Side-chain substitutions in a minibinder against HypA

The starting design was an 88-residue minibinder modelled against the archaeal hydrogenase maturation factor HypA. Two of its strands paired with a strand of the target, while two helices rested on neighbouring helices and a hydrophobic patch.

Target sequence: MHEFSVMSQIVEAVLQEAKKHNVKSVDEVHLEIGELTFLGHEQMKFAYQVLTEKNMLKNSKVIISEKKAKIKCKKCSYNGKIEYEHDPSFHFSLPRFTCPKCSAPVEIVEGKECIIRRIVAEED

Starting binder: DDDDDDDDDRRNRWRNNGGREINPNIRMDFSMLEILRMMLQDLRELMQEFREALEEGSEEAEELLEQIKQSAKDIMYMKRVVRQFLNQ

This is the structural model for those sequences.
Amino acid sequence: MHEFSVMSQIVEAVLQEAKKHNVKSVDEVHLEIGELTFLGHEQMKFAYQVLTEKNMLKNSKVIISEKKAKIKCKKCSYNGKIEYEHDPSFHFSLPRFTCPKCSAPVEIVEGKECIIRRIVAEED
Amino acid sequence: DDDDDDDDDRRNRWRNNGGREINPNIRMDFSMLEILRMMLQDLRELMQEFREALEEGSEEAEELLEQIKQSAKDIMYMKRVVRQFLNQ
């Protein structure tokens, strides 16, 4: 599962923050997962459980929310959420990377990241 | 009635506001190409495990095949997403 590779980097960052702040234990880790990463949230939770079994994050809980993608048109003033188009050849929809107003290319402003928002921890 | 355990538990929860919030807001960018690369590496590993399971006659071969099929579907989707982004 490629979610393991991503979560491994996240867990390492959390461990570094916990060490930096001299916390005794971690209760919760709050993550935002970008819409355009297409990472499975249940797979990410499973990876967290496995990757934390043998470190100070054991018994902590990961709380995941989605970070919606935001796009900006490179040509006009359009800003908005990403839209999806049904692909008649498949049973699923693909994100549209062209401006809905003028069809120019878009810039992805948000939604490509995973963000460690909050760590709830115990001191001492 | 032994209240020592209850009193200690209540004092720990209330006396020490032992919870602490760290708000690091650490951003980790994952490009679509990097995600696709990770998926392809995962599939390669699944294929190797499947080959080994077949050689050993292991019961795991059927489960590994289903994982390979799902991985291939996910990769197909991600390849189309990447193509859409690159062709804009």
């Amino acid at each position: 599962m490629h979610e393991f590779s991503v979560m491994s980097q996240i867990v390492e960052a959390v461990l570094q923050e916990a060490k930096k702040h001299n916390v005794k234990s971690v209760d919760e880790v709050h993550l935002e997962i970008g819409e355009l990463t297409f990472l499975g949230h249940e797979q990410m939770k499973f990876a967290y459980q496995v990757l934390t079994e043998k470190n100070m994050l054991k018994n902590s809980k990961v709380i995941i929310s989605e970070k919606k993608a935001k796009i900006k048109c490179k040509k006009c003033s359009y800003n908005g959420k990403i839209e999806y188009e049904h692909d008649p050849s498949f049973h699923f929809s693909l994100p549209r990377f062209t401006c809905p107003k003028c069809s120019a290319p878009v810039e992805i402003v948000e939604g490509k990241e995973c963000i460690i928002r909050r760590i709830v921890a115990e001191e001492d | 009635d032994d209240d020592d355990d209850d009193d200690d538990d209540r004092r720990n929860r209330w006396r020490n506001n032992g919870g602490r919030e760290i708000n690091p807001n650490i951003r980790m960018d994952f490009s679509m190409l990097e995600i696709l690369r990770m998926m392809l590496q995962d599939l390669r590993e699944l294929m190797q495990e499947f080959r080994e399971a077949l050689e050993e006659g292991s019961e795991e071969a059927e489960e590994l095949l289903e994982q390979i099929k799902q991985s291939a579907k996910d990769i197909m989707y991600m390849k189309r997403v990447v193509r859409q982004f690159l062709n804009q």

Binder residues 20 to 30 ran alongside target residues 112 to 121, joined by backbone hydrogen bonds. The binder's second helix lay near the target's N-terminus, and its third covered the target's Phe38, Leu94 and Phe97. Each candidate carried substitutions in the binder and was compared with the running best from which it was made. All structures and changes in binding were computed, and none was checked by experiment.

The first candidate changed phenylalanine 30 to tyrosine and phenylalanine 85 to tyrosine, and the modelled interaction got stronger. Binder Tyr30 still lay against target Val6 and Cys114 and added a hydrogen bond to Gln9, while binder Tyr85 stayed on target Phe97 and Ile108. Two salt bridges disappeared elsewhere. Adding a polar bond without giving up ring packing may explain the gain, though neither substitution was tested alone. This became the running best.

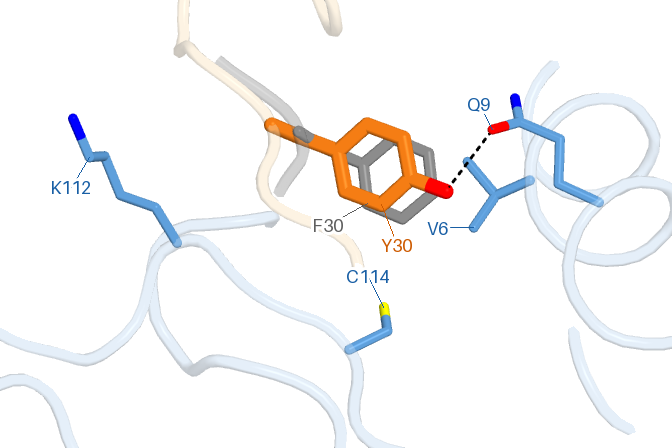
Phenylalanine 30 to tyrosine, with the old side chain gray, the new one orange, and target Val6, Gln9, Lys112 and Cys114 blue. Each close-up shows one of several predicted models, with close polar atoms joined by dashes; the text counts only contacts that most of the models share.

Aspartate 29 to isoleucine with tyrosine 77 to phenylalanine was expected to hurt badly. Binder Asp29 had sat near the like-charged target Glu113, and binder Tyr77 had hydrogen-bonded to the backbone of target Ser93. Losing the tyrosine hydroxyl is a possible cause, but the candidate could not be placed reliably enough to tell.

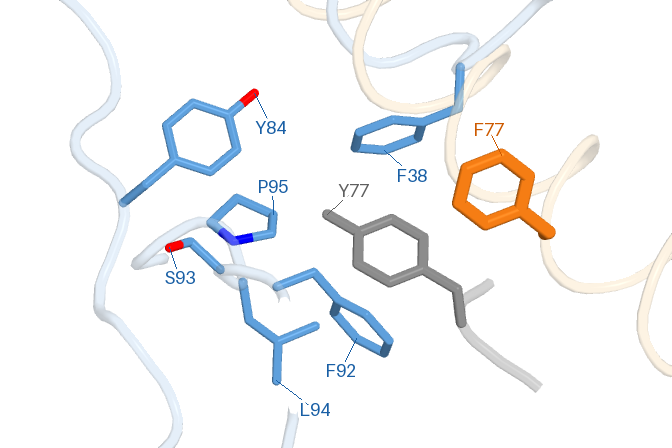
Tyrosine 77 to phenylalanine, overlaid on the earlier pose near target Phe38, Phe92, Ser93 and Leu94.

With methionine 78 to phenylalanine and tyrosine 85 to tryptophan, the modelled interaction got weaker. Both positions kept their target partners, Phe38 for the first and Phe97 and Ile108 for the second, but binder Met32 left target Leu36. The bulkier rings may have disturbed nearby packing.

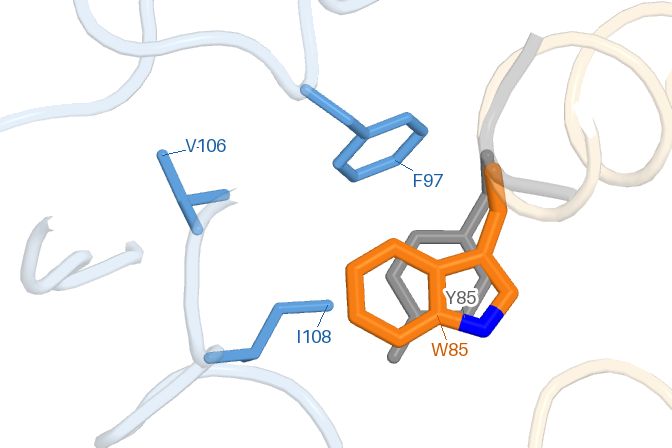
Tyrosine 85 to tryptophan beside target Phe97, Val106 and Ile108.

Proline 24 to alanine with isoleucine 35 to methionine left predicted binding about the same. Binder Ala24 traded contact with target Ile116 for a backbone hydrogen bond to Arg117. Binder Met35 settled against target His2, Val6, Thr37 and Leu39, where isoleucine had only grazed the surface. Losses elsewhere may have cancelled these gains, and neither substitution was kept.

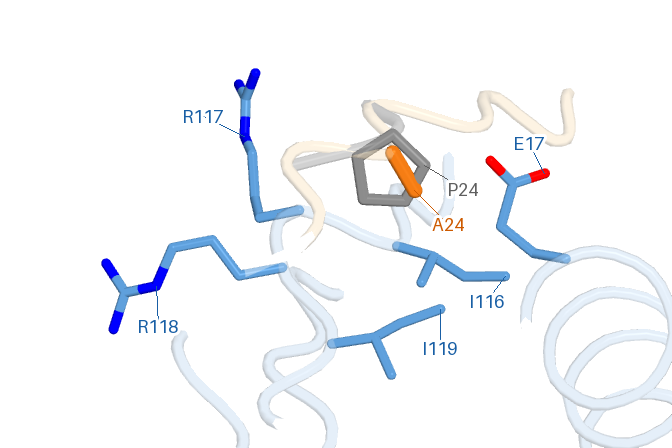
Proline 24 to alanine beside target Glu17, Ile116 and Arg117.

Changing glycine 19 to arginine and valine 81 to leucine weakened the modelled interaction. Binder Arg19 reached target Val120, while binder Leu81 kept target Phe38 and Pro95 but exchanged Phe97 for Leu94. Leucine branches farther from the backbone than valine and may fit this patch less well, although the arginine could also be responsible.

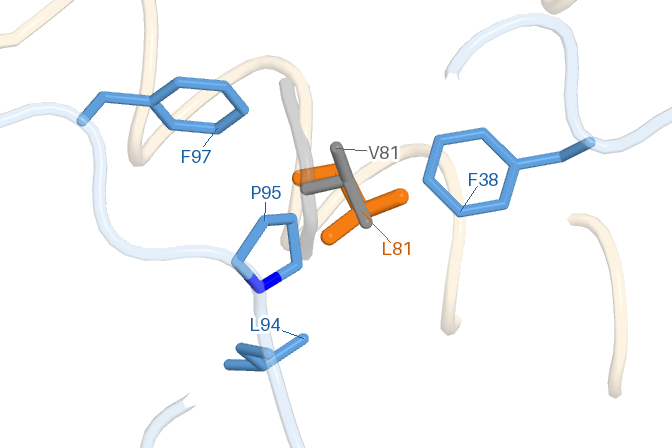
Valine 81 to leucine among target Phe38, Leu94, Pro95 and Phe97.

Methionine 38 to phenylalanine with valine 81 to isoleucine was expected neither to help nor to hurt. The new ring rested on target Ser5 and Val6, which methionine had only brushed. Binder Ile81 retained all of valine's partners, including target Phe97, consistent with a preference for branching close to the backbone. The running best stayed in place.

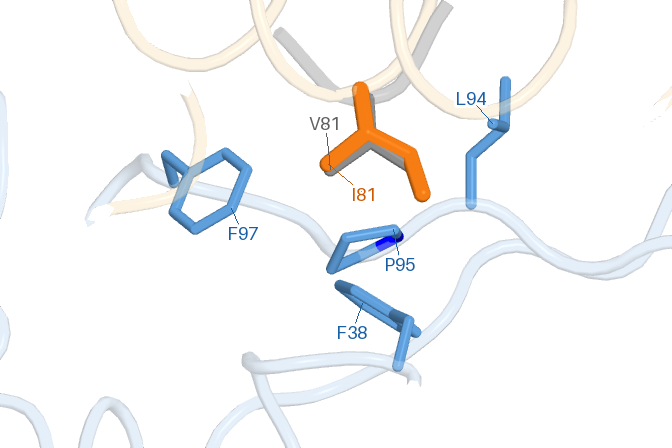
Valine 81 to isoleucine among target Phe38, Leu94, Pro95 and Phe97.

The next candidate combined tyrosine 85 to lysine with glutamine 88 to tyrosine, and the modelled interaction got much weaker. Binder Lys85 still touched target Phe97 and Ile108, bringing a charge to an oily surface. Binder Tyr88 reached target Lys74 but lost Phe97 and the hydrogen bond to the Val106 backbone. Either change could have been costly.

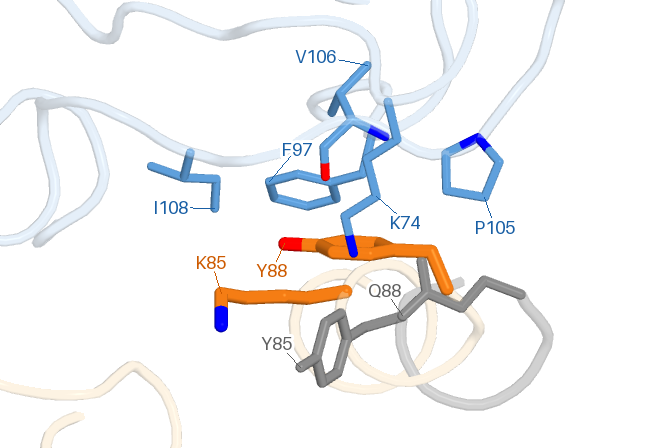
Tyrosine 85 to lysine and glutamine 88 to tyrosine near target Lys74, Phe97, Val106 and Ile108, with the old binder overlaid on the new pose.

Tyrosine 77 to glutamine with tyrosine 85 to valine was expected to hurt. Binder Gln77 exchanged target Phe38 for Phe90 and moved its hydrogen bond to the Phe92 backbone. Binder Val85 fell short of target Ile108, and binder Tyr30 lost its bond to target Gln9. The smaller side chains probably covered the hydrophobic surface less well than the rings had.

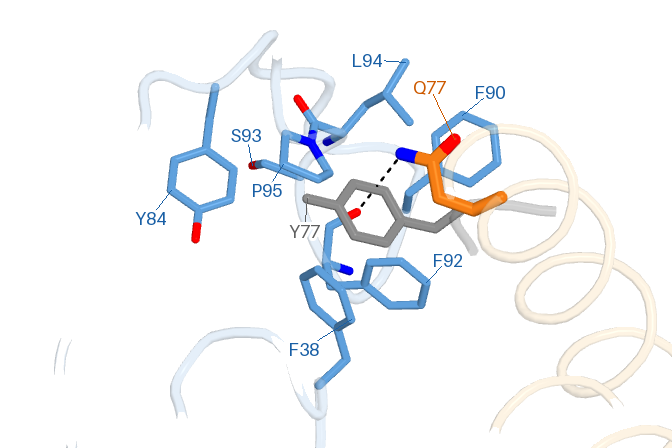
Tyrosine 77 to glutamine near target Phe38, Phe90, Phe92 and Leu94.

Isoleucine 22 to serine with methionine 38 to serine made the modelled interaction far weaker. Binder Ser22 kept its backbone bond to target Ile119 but no longer leaned on His21, and its neighbours lost contacts too. Binder position 38 hardly met the target before or after, so lost packing along the strand seems the likelier cause.

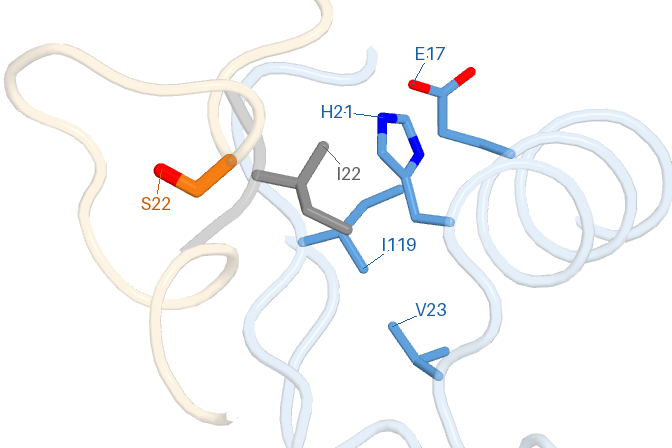
Isoleucine 22 to serine beside target His21, Val23 and Ile119.

Under isoleucine 26 to histidine and methionine 78 to leucine, predicted binding weakened. Binder His26 held on to target Ile116 but shifted from Glu17 to Ala13. Binder Leu78 still met target Phe38, though binder Tyr77 no longer did. A polar ring may suit the strand poorly, or the leucine may have unsettled the helix contacts.

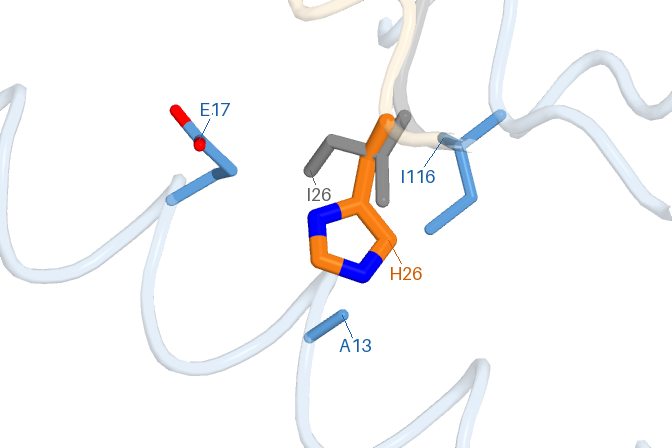
Isoleucine 26 to histidine beside target Ala13, Glu17 and Ile116.

Glutamate 21 to arginine with isoleucine 26 to alanine was expected to hurt greatly. No dependable pose emerged, leaving only the old contacts as evidence. Binder Glu21 had formed a salt bridge with target Arg118, which arginine could not replace, and binder Ile26 had covered target Glu17 and Ile116, probably beyond alanine's reach.

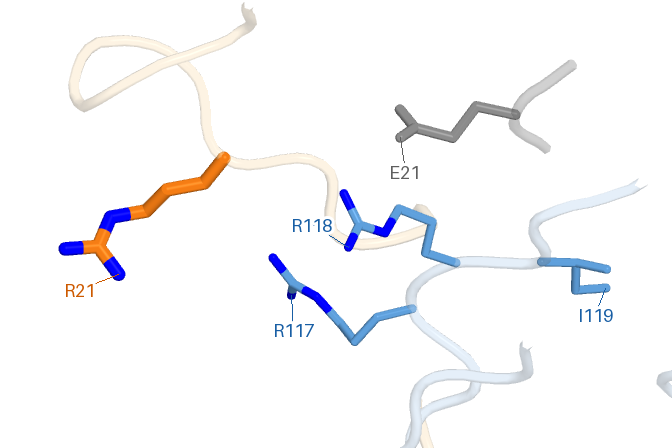
Glutamate 21 to arginine, overlaid on the earlier pose near target Arg117, Arg118 and Ile119.

Glutamate 21 to arginine came again, now with isoleucine 26 to methionine, and the modelled interaction was essentially unchanged. The bridge to target Arg118 vanished while others formed elsewhere, and binder Met26 preserved isoleucine's contacts. Since the arginine was tolerated here, the previous loss pointed to alanine and a need for hydrophobic bulk at binder position 26. Neither substitution was carried forward.

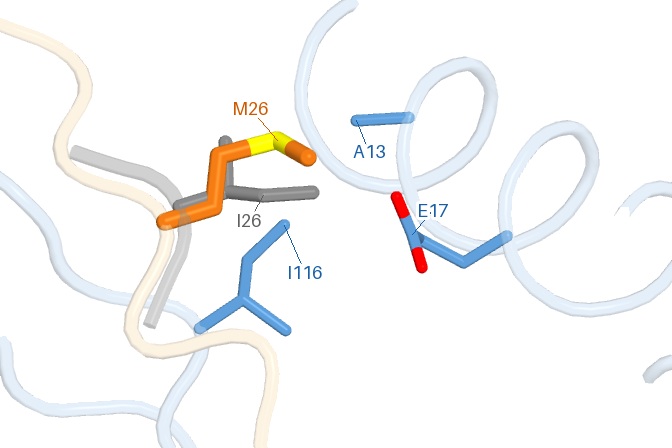
Isoleucine 26 to methionine beside target Ala13, Glu17 and Ile116.

Isoleucine 22 to phenylalanine with tyrosine 85 to phenylalanine made little predicted difference and was not kept. Binder Phe22 lay against target Val23 and Ile119 as well as His21, and binder Phe85 retained target Phe97 and Ile108. The hydroxyl at position 85 therefore looked dispensable, unless the other substitution masked its loss.

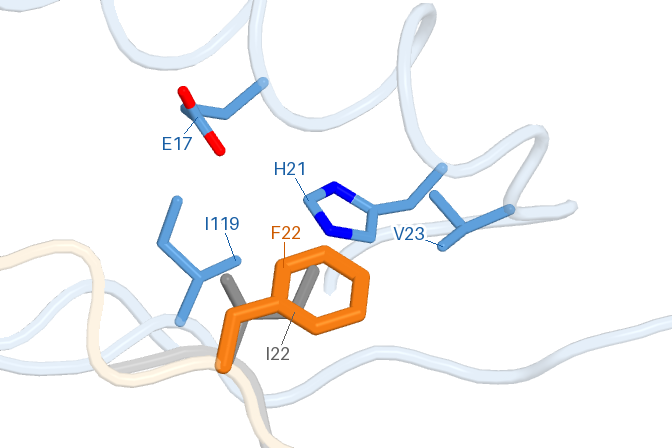
Isoleucine 22 to phenylalanine beside target His21, Val23 and Ile119.

With arginine 27 to glutamate and methionine 28 to isoleucine, the modelled interaction got much weaker. Binder Glu27 lost arginine's contact with target Glu113, plausibly through charge repulsion. Binder Ile28 kept methionine's partners, but nearby Tyr30 came away from target Val6 and Gln9. Either substitution might have displaced this end of the strand.

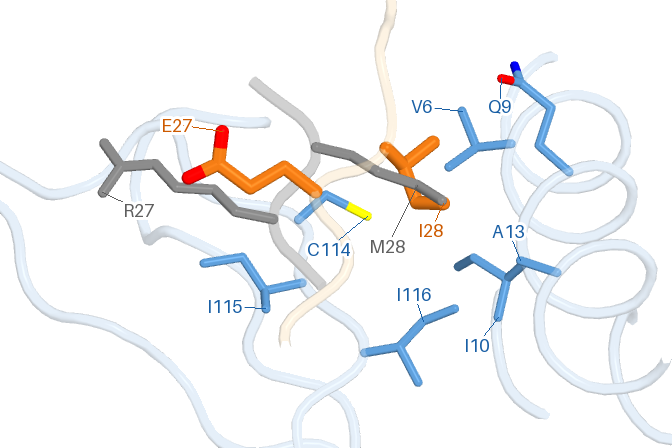
Arginine 27 to glutamate and methionine 28 to isoleucine near target Gln9, Ile10, Cys114 and Ile115.

Glutamate 21 to aspartate with methionine 78 to isoleucine left predicted binding level. The shorter acid still bridged to target Arg118, and the isoleucine still touched target Phe38. Both apparently preserved the existing chemistry, and the running best was retained.

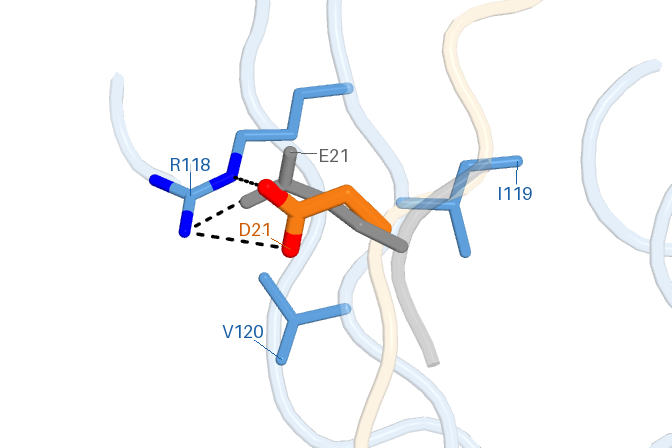
Glutamate 21 to aspartate beside target Arg118, Ile119 and Val120.

Asparagine 25 to isoleucine with glutamine 84 to arginine was expected to hurt. Binder Ile25 kept its backbone bond to target Ile116. Binder Arg84 kept glutamine's packing and added a salt bridge to target Glu85 and a hydrogen bond to the Leu94 backbone. These contacts did not explain the decline.

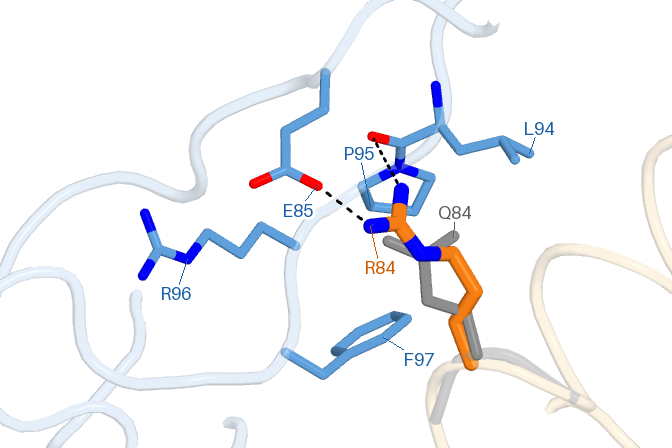
Glutamine 84 to arginine near target Glu85, Leu94 and Phe97.

After methionine 28 to lysine and arginine 80 to phenylalanine, the modelled interaction stayed much as it was. Binder Lys28 kept its backbone bond but lost packing against target Gln9 and Ile10. Binder Phe80 gave up a salt bridge to target Asp87 and added Phe92 to its contacts with Phe90 and Leu94. Aromatic packing may have offset the losses, but the pair was not adopted.

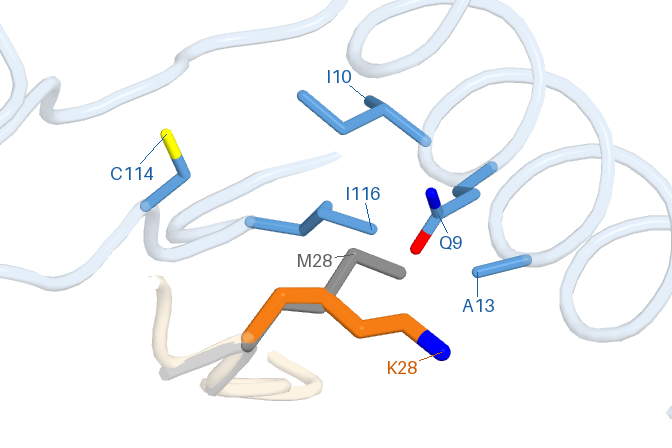
Methionine 28 to lysine beside target Gln9, Ile10 and Cys114.

Arginine 20 to leucine with aspartate 74 to arginine was expected to help. Binder Leu20 kept the backbone bond to target Ala121 while losing contact with His21 and Glu123. Binder Asp74 had lacked a steady partner, whereas Arg74 formed a salt bridge with target Glu3 and a hydrogen bond to the Phe38 backbone. The long, positive side chain was the likelier source of the gain, though it was not tested alone. This candidate became the running best.

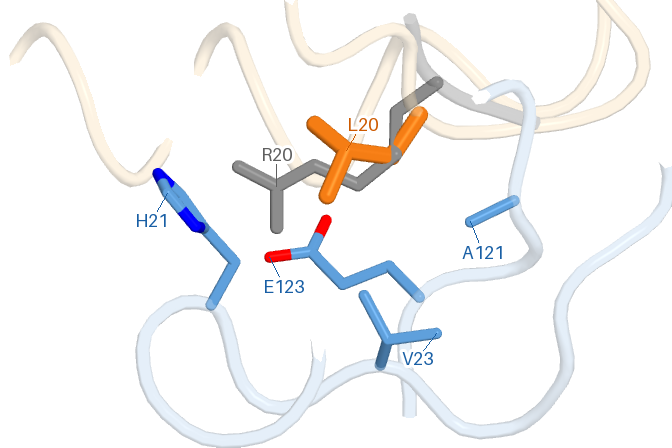
Arginine 20 to leucine near target His21, Ala121 and Glu123.

Isoleucine 22 to glutamine with tyrosine 77 to tryptophan sharply weakened the modelled interaction. Binder Gln22 still met target His21, but with a polar side chain. Binder Trp77 kept the bond to target Ser93 and lost Phe92, while binder Arg80 and Gln88 lost target Phe90 and Phe97, respectively. Polarity on the strand or crowding by the larger ring could account for the result.

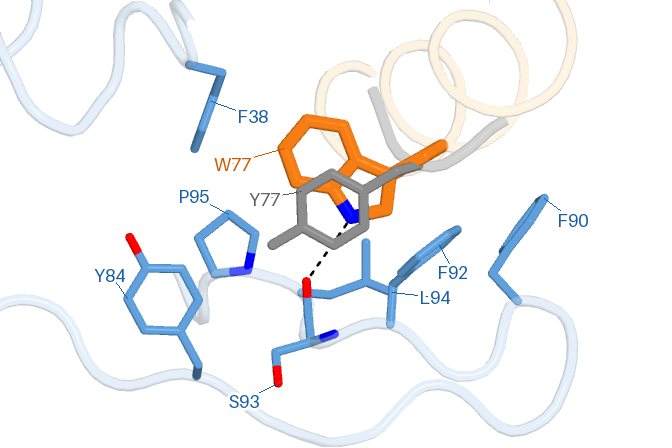
Tyrosine 77 to tryptophan near target Phe38, Phe90, Phe92, Ser93 and Leu94.

The best design overall carried arginine 20 to leucine, phenylalanine 30 to tyrosine, aspartate 74 to arginine and phenylalanine 85 to tyrosine, and was predicted to bind more strongly than the start.

Final binder: DDDDDDDDDRRNRWRNNGGLEINPNIRMDYSMLEILRMMLQDLRELMQEFREALEEGSEEAEELLEQIKQSAKRIMYMKRVVRQYLNQ

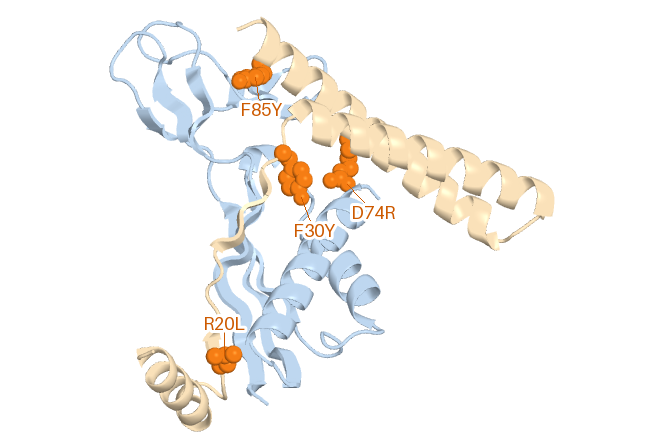
The final complex, with the target pale blue, the binder pale orange and the side chains that differ from the start as orange spheres.

Along the strand, the predictions favored backbone pairing supported by sizeable hydrophobic side chains at binder positions 22 and 26. Isoleucine served at both, with phenylalanine tolerated at 22 and methionine at 26. They also favored a tyrosine at 30 that could reach target Gln9. On the binder's third helix, they favored arginine at 74 facing target Glu3, tyrosine at 77 for both packing and hydrogen bonding, valine or isoleucine at 81, and tyrosine or phenylalanine at 85 over target Phe97 and Ile108.

The predictions argued against small or polar residues at binder positions 22 and 26, an acid at 27 near target Glu113, replacement of Tyr77, and lysine, valine or tryptophan at 85. Extra contacts alone did not ensure stronger modelled binding. Because the substitutions came in pairs, each preference for a single position remained an inference.